The target is a phage protein from Eubacteriales, possibly a single domain of it.

Target sequence: MSQFNFTVSYLDANGQKHDQEIYLDSQDYKRHYEQNYSTLMQNYPPDQAEKHILATKKHYIEETLAHQFGSHTALEYDVAEMIDTLDRDIKGAL

Starting minibinder: SALTSAEISAAAFDLMWAYLDGDEAAAEDLERLRRDNPDRISEGQAEALLDLIENNFLRSIRYRSSSRRFRAILEEFLALLRRVRRRRQ

Here is the predicted structure of the unmutated complex.
């Protein structure tokens, strides 16, 4: 329910392309950006705060991928789709 | 004419992410933002921005693998924010 799988593609050290499933937990994702939410909303105009929240969401996903594949691995993925999927789950739980 | 504390704070946060997203000029823009606005960030904004950077950006392996120049520039910006925060004492 809180874990969602996504497919990412990467090239290995020999230049061979691989597809791999990854899992993101929507509650870990929510916890990550919630830590910043009140600070951003209290200190920035609403449009800027939402821009920064989106950046934090993207950052969580990309850090998770960098931890799994290394920060210099060329990855192919759809971060907007991942955010959309995780956000739908969070909204459904409320 | 002059940027508000909130505008400076938002610009700084935007430039840090822009650098990680590949905008090499963002590092120099962040350094300029610090130099041009040494007394324009409020204590509340400095505290808020430090919290955001320390909890998110500094923990990033993407930041830790960034250039030494960018890390030095960011450290100087953090030193400014910490100085501003200390004014509350």
């Amino acid at each position: 329910m809180s874990q969602f799988n996504f497919t990412v593609s990467y090239l290995d050290a020999n230049g061979q392309k691989h597809d791999q499933e990854i899992y993101l937990d929507s509650q870990d994702y929510k916890r990550h950006y919630e830590q910043n939410y009140s600070t951003l909303m209290q200190n920035y105009p609403p449009d800027q705060a939402e821009k920064h929240i989106l950046a934090t969401k993207k950052h969580y996903i990309e850090e998770t991928l960098a931890h799994q594949f290394g920060s210099h691995t060329a990855l192919e993925y759809d971060v907007a789709e991942m955010i959309d999927t995780l956000d739908r789950d969070i909204k459904g739980a409320l | 004419s002059a940027l508000t504390s909130a505008e400076i704070s938002a610009a700084a946060f935007d430039l840090m992410w822009a650098y990680l997203d590949g905008d090499e000029a963002a590092a120099e823009d962040l350094e300029r933002l610090r130099r041009d606005n040494p007394d324009r960030i409020s204590e509340g904004q400095a505290e808020a921005l430090l919290d955001l950077i320390e909890n998110n950006f500094l923990r990033s392996i993407r930041y830790r693998s960034s250039s030494r120049r960018f890390r030095a520039i960011l450290e100087e910006f953090l030193a400014l924010l910490r100085r501003v925060r200390r004014r509350r004492q």

Every structure and binding effect described here is computed, and none is measured.

## L52H

We begin with L52H in the binder's third helix, where the leucine rests against the target's N36, L40 and Y44. The result is a poorer predicted binder, so we keep the starting design. No reliable bound arrangement emerges, but a polar ring probably suits this partly greasy patch badly.

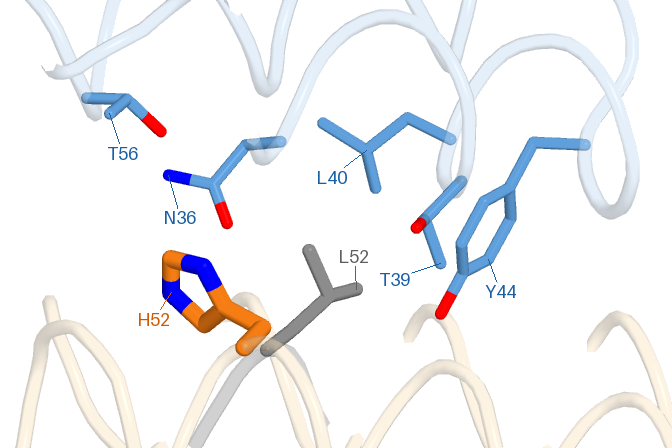
L52H near target N36, L40 and Y44, with the old side chain gray, the new one orange and target residues blue. Dashes in these pictures mark polar contacts in a single prediction; the text follows the consensus of the predictions, so the two can differ.

## D14N

In the binder's first helix, D14 forms a salt bridge with target K51. D14N is computed to be unfavorable. The model cannot place this binder with confidence, though the chemistry suggests a cause: asparagine keeps the shape of aspartate and loses the charge that attracts lysine.

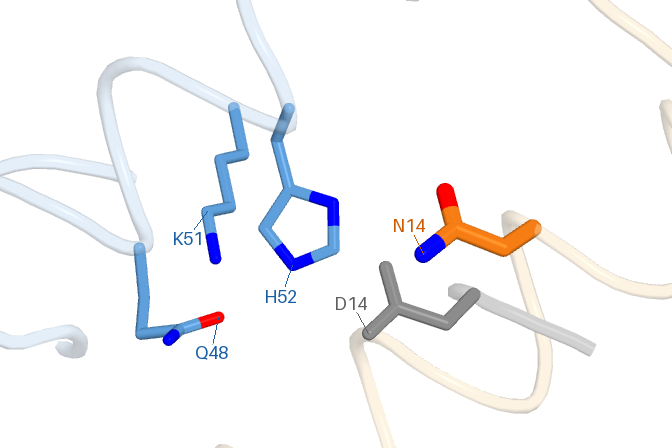
D14N beside target Q48, K51 and H52.

## A10E

One turn earlier, A10E replaces an alanine lying against target Y44. Predicted binding hardly changes, and the alanine stays. The glutamate pairs with target K51 and touches target H52, but leaves Y44. With binder D14 already serving that lysine, another acid may add little.

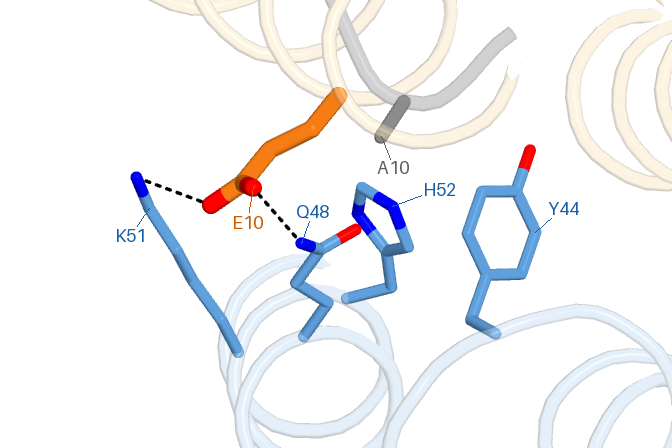
A10E among target Y44, Q48, K51 and H52.

## L52F

L52F puts an aromatic ring in place of the leucine that meets target N36, L40 and Y44. It is computed to be neutral, and we leave it behind. The ring only grazes target N36 and T56, and binder N56 loses its hydrogen bond to N36. Those losses don't explain why the prediction holds up.

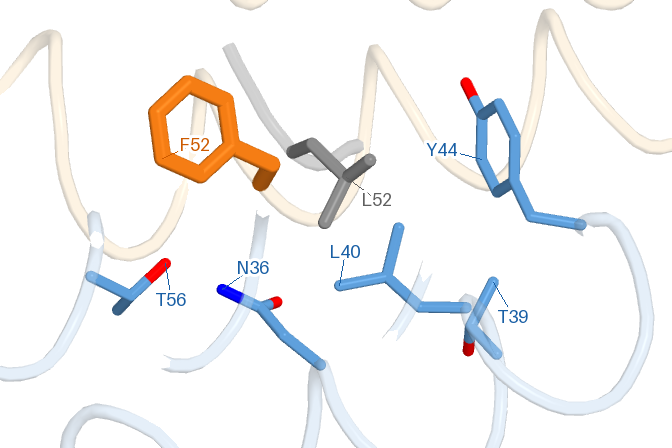
L52F with target N36, L40, Y44 and T56.

## L52M

What about L52M, a flexible chain for that same patch? This is neither a better nor a poorer predicted binder, so leucine remains. Methionine keeps only the contact with target N36. Nonpolar character may matter more here than exact shape.

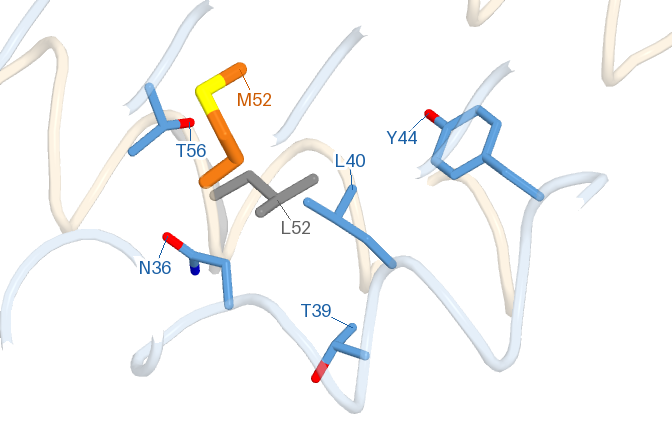
L52M with target N36, L40 and Y44.

## A48S

A48S adds a hydroxyl to a third-helix alanine that sits against target N43. We get a poorer predicted binder. Its placement is too uncertain to read contacts from, but the hydroxyl may be costly to bury, and serine supports a helix less well than alanine.

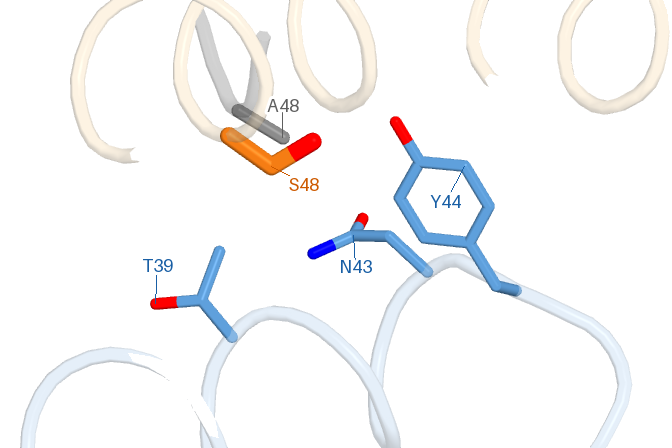
A48S near target T39, N43 and Y44.

## N56Y

Further along that helix, binder N56 hydrogen-bonds to target H32 and N36. The mutation N56Y is computed to be unfavorable, and again the model finds no dependable complex. Tyrosine is probably too bulky to reproduce the compact amide's bonds.

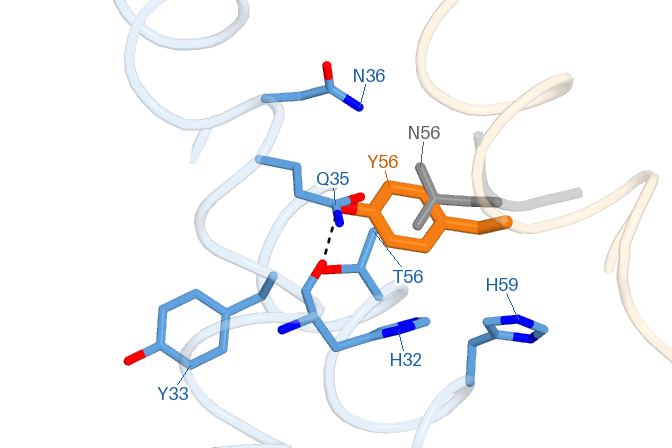
N56Y surrounded by target H32, N36, T56 and H59.

## W17F

Back in the first helix, W17F shrinks a tryptophan that lies on target A55 and H59. This is a far better predicted binder, and it becomes the best design so far. Phenylalanine keeps those contacts and adds target T56. Elsewhere, binder F13 also reaches T56, while binder D51 hydrogen-bonds to target T39 and binder L52 leans on it. The smaller ring seems to let both helices settle more closely.

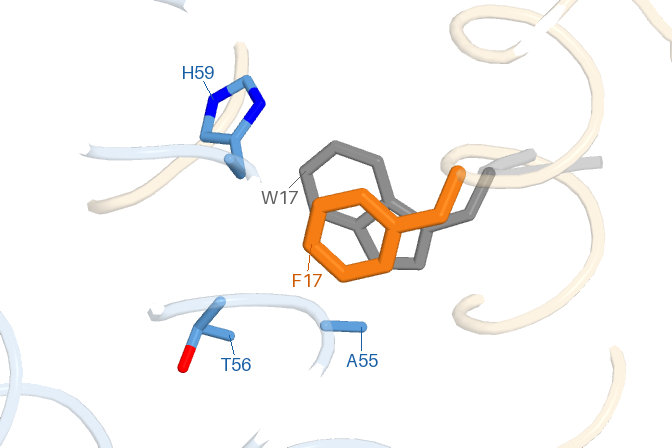
W17F against target A55, T56 and H59.

## Q45H

Building on W17F, we come to Q45H in the third helix, where the glutamine hydrogen-bonds to the backbone of target N43. The mutation is computed to be favorable, and we carry it forward. Histidine preserves the bond and lays its ring against target N43 and Y44, although binder L52 loses touch with Y44. The gain plausibly comes from combining a hydrogen bond with a flat packing surface.

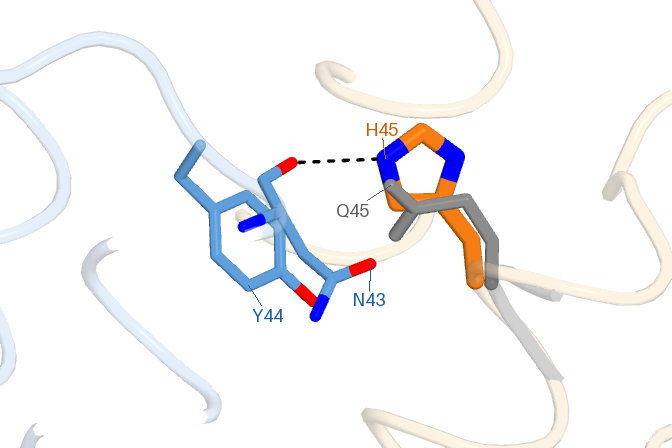
Q45H next to target N43 and Y44.

## R62W

R62W alters the binder's fourth helix. The arginine forms salt bridges with target E62 and E63 and a hydrogen bond to H59, and its backbone also bonds to E63. Against the best design so far, this is a much poorer predicted binder. Tryptophan gives all of that up to rest on target A66 and S71, which probably cannot replace a positive charge at an acidic patch.

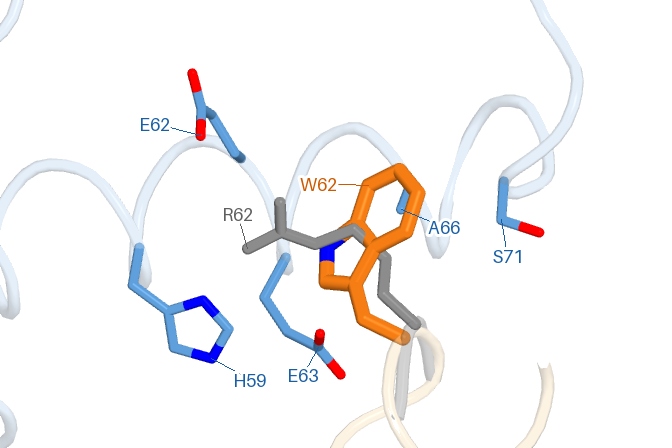
R62W with target H59, E62, E63, A66 and S71.

## G44N

G44N gives a side chain to a third-helix glycine that only brushes target N43. It is computed to make little difference, so glycine stays. Asparagine is just as loosely engaged, suggesting that this position lies at the rim of the interface.

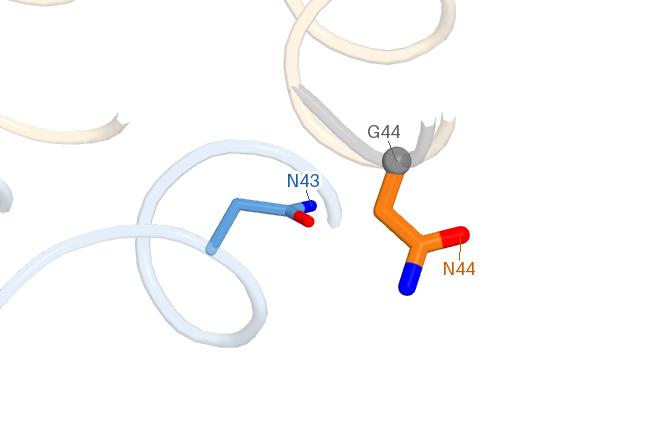
G44N beside target N43.

## I61L

Binder I61, in the fourth helix, touches target H67 and bonds through its backbone to E63. I61L, which merely moves a branch, is computed to be strongly unfavorable. Leucine makes no lasting contact with the target. Isoleucine's branch near the backbone may help hold this segment in position.

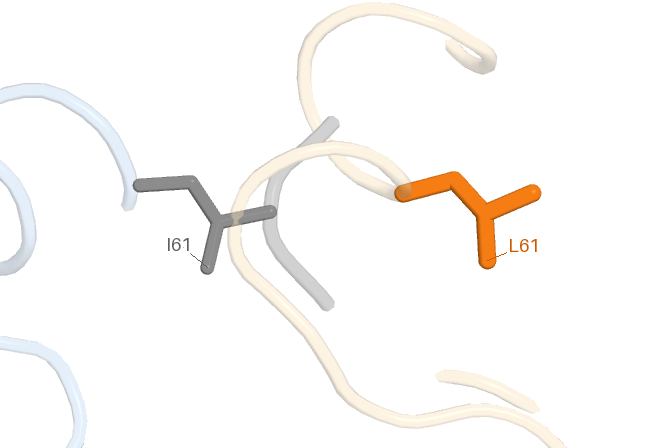
Close-up of I61L, with the earlier binder superimposed.

## F13L

F13L removes a first-helix ring that lies against target H52 and T56. The design is about as good a predicted binder as the best so far, and we keep phenylalanine. Leucine retains H52 but not T56, while binder F17 now reaches H52 too, perhaps making up the difference.

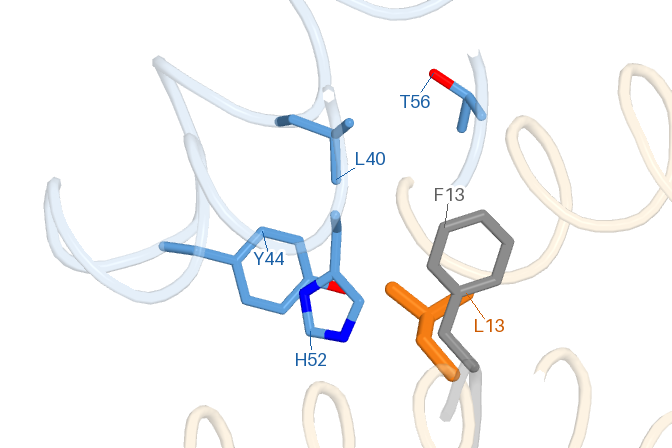
F13L near target L40, Y44, H52 and T56.

## A10S

Binder A10 by now touches target Y44 and Q48. With A10S we have a better predicted binder, and the mutation joins W17F+Q45H. Serine keeps those contacts and adds a hydrogen bond to target H52, and binder R62 picks up target A66. Unlike glutamate, serine seems small enough to add a polar bond without leaving Y44.

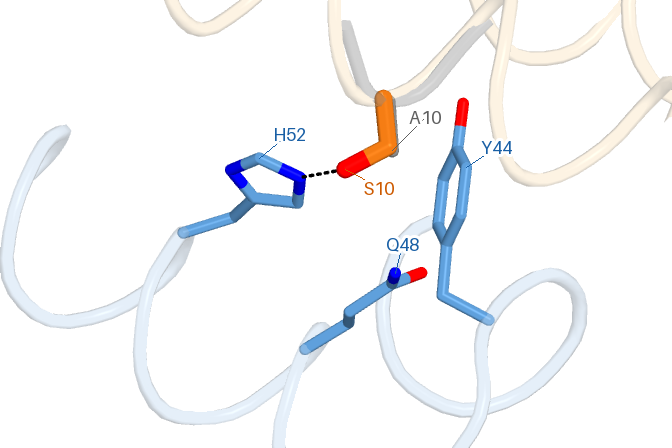
A10S among target Y44, Q48 and H52.

## F17N

F17N swaps the binder ring covering target A55, T56 and H59 for a small amide. Here the change is computed to be highly unfavorable. Asparagine only hydrogen-bonds to H59, and binder F13, L52 and N55 lose contacts too, despite new ones from binder Y63 and R64. Smaller is evidently not always better: this site seems to want a nonpolar ring of moderate size.

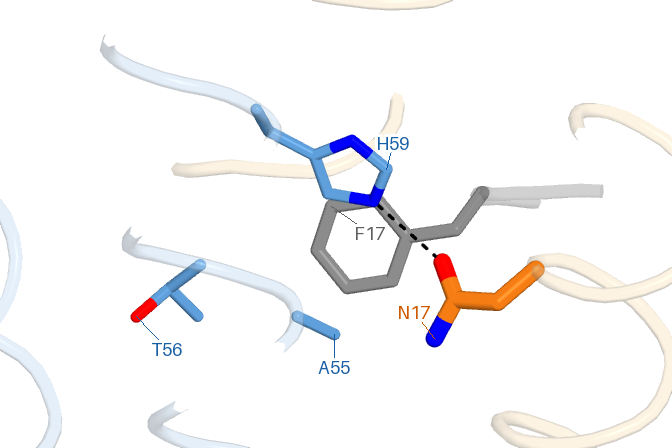
F17N facing target A55, T56 and H59.

## L20F

A turn further on, L20F enlarges a leucine that just skims target H59. The computed effect is negligible, and the mutation is not kept. The ring finds no stable partner on the target, and small gains and losses elsewhere may cancel.

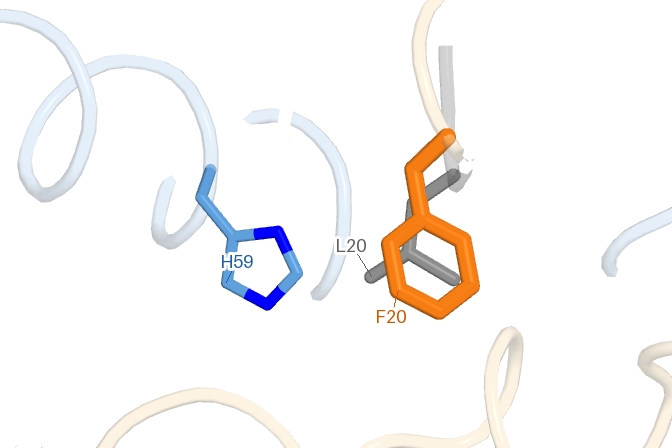
L20F near target H59.

## L52Q

Binder L52 now lies against target N36, T39 and L40. L52Q yields a far poorer predicted binder. Glutamine turns to hydrogen-bond with target T56, while binder S9 and S10 lose their packing against target Y44, and binder F13 against T56. Alongside histidine, phenylalanine and methionine, this suggests that the position tolerates nonpolar side chains and resists polar ones.

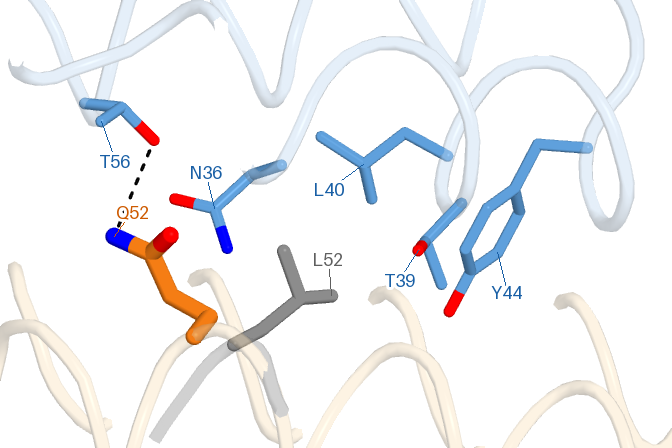
L52Q with target N36, T39, L40 and T56.

## What the target wants

The best design overall carries A10S+W17F+Q45H. It is a far better predicted binder than the start, with a confidently modelled interface.

Final sequence: SALTSAEISSAAFDLMFAYLDGDEAAAEDLERLRRDNPDRISEGHAEALLDLIENNFLRSIRYRSSSRRFRAILEEFLALLRRVRRRRQ

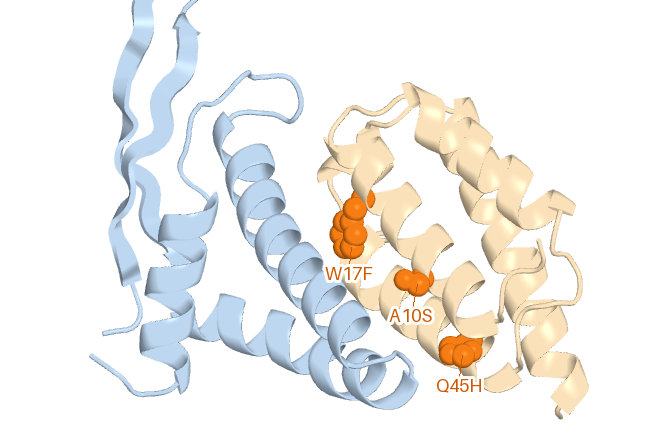
The final complex, with the target pale blue, the binder pale orange and the mutated side chains as orange spheres.

On the binder's first helix, the predictions favor phenylalanine at 17, over target A55, T56 and H59. They also favor a small hydroxyl at 10 for target H52, a nonpolar residue at 13, and an acid at 14 for target K51.

On the third helix, they favor histidine at 45 against target N43 and Y44, alanine at 48, a nonpolar side chain at 52, and asparagine at 56 for target H32 and N36. On the fourth, they favor isoleucine at 61 and arginine at 62, facing the target's acidic E62 and E63.

They argue against polar replacements at binder positions 17, 48 and 52, large rings at 56 and 62, leucine at 61, and removing the charge at 14. The extra bulk tried at 20 and 44 brings no predicted benefit. The computed gains come from modest changes that keep a residue's existing contacts and add to them.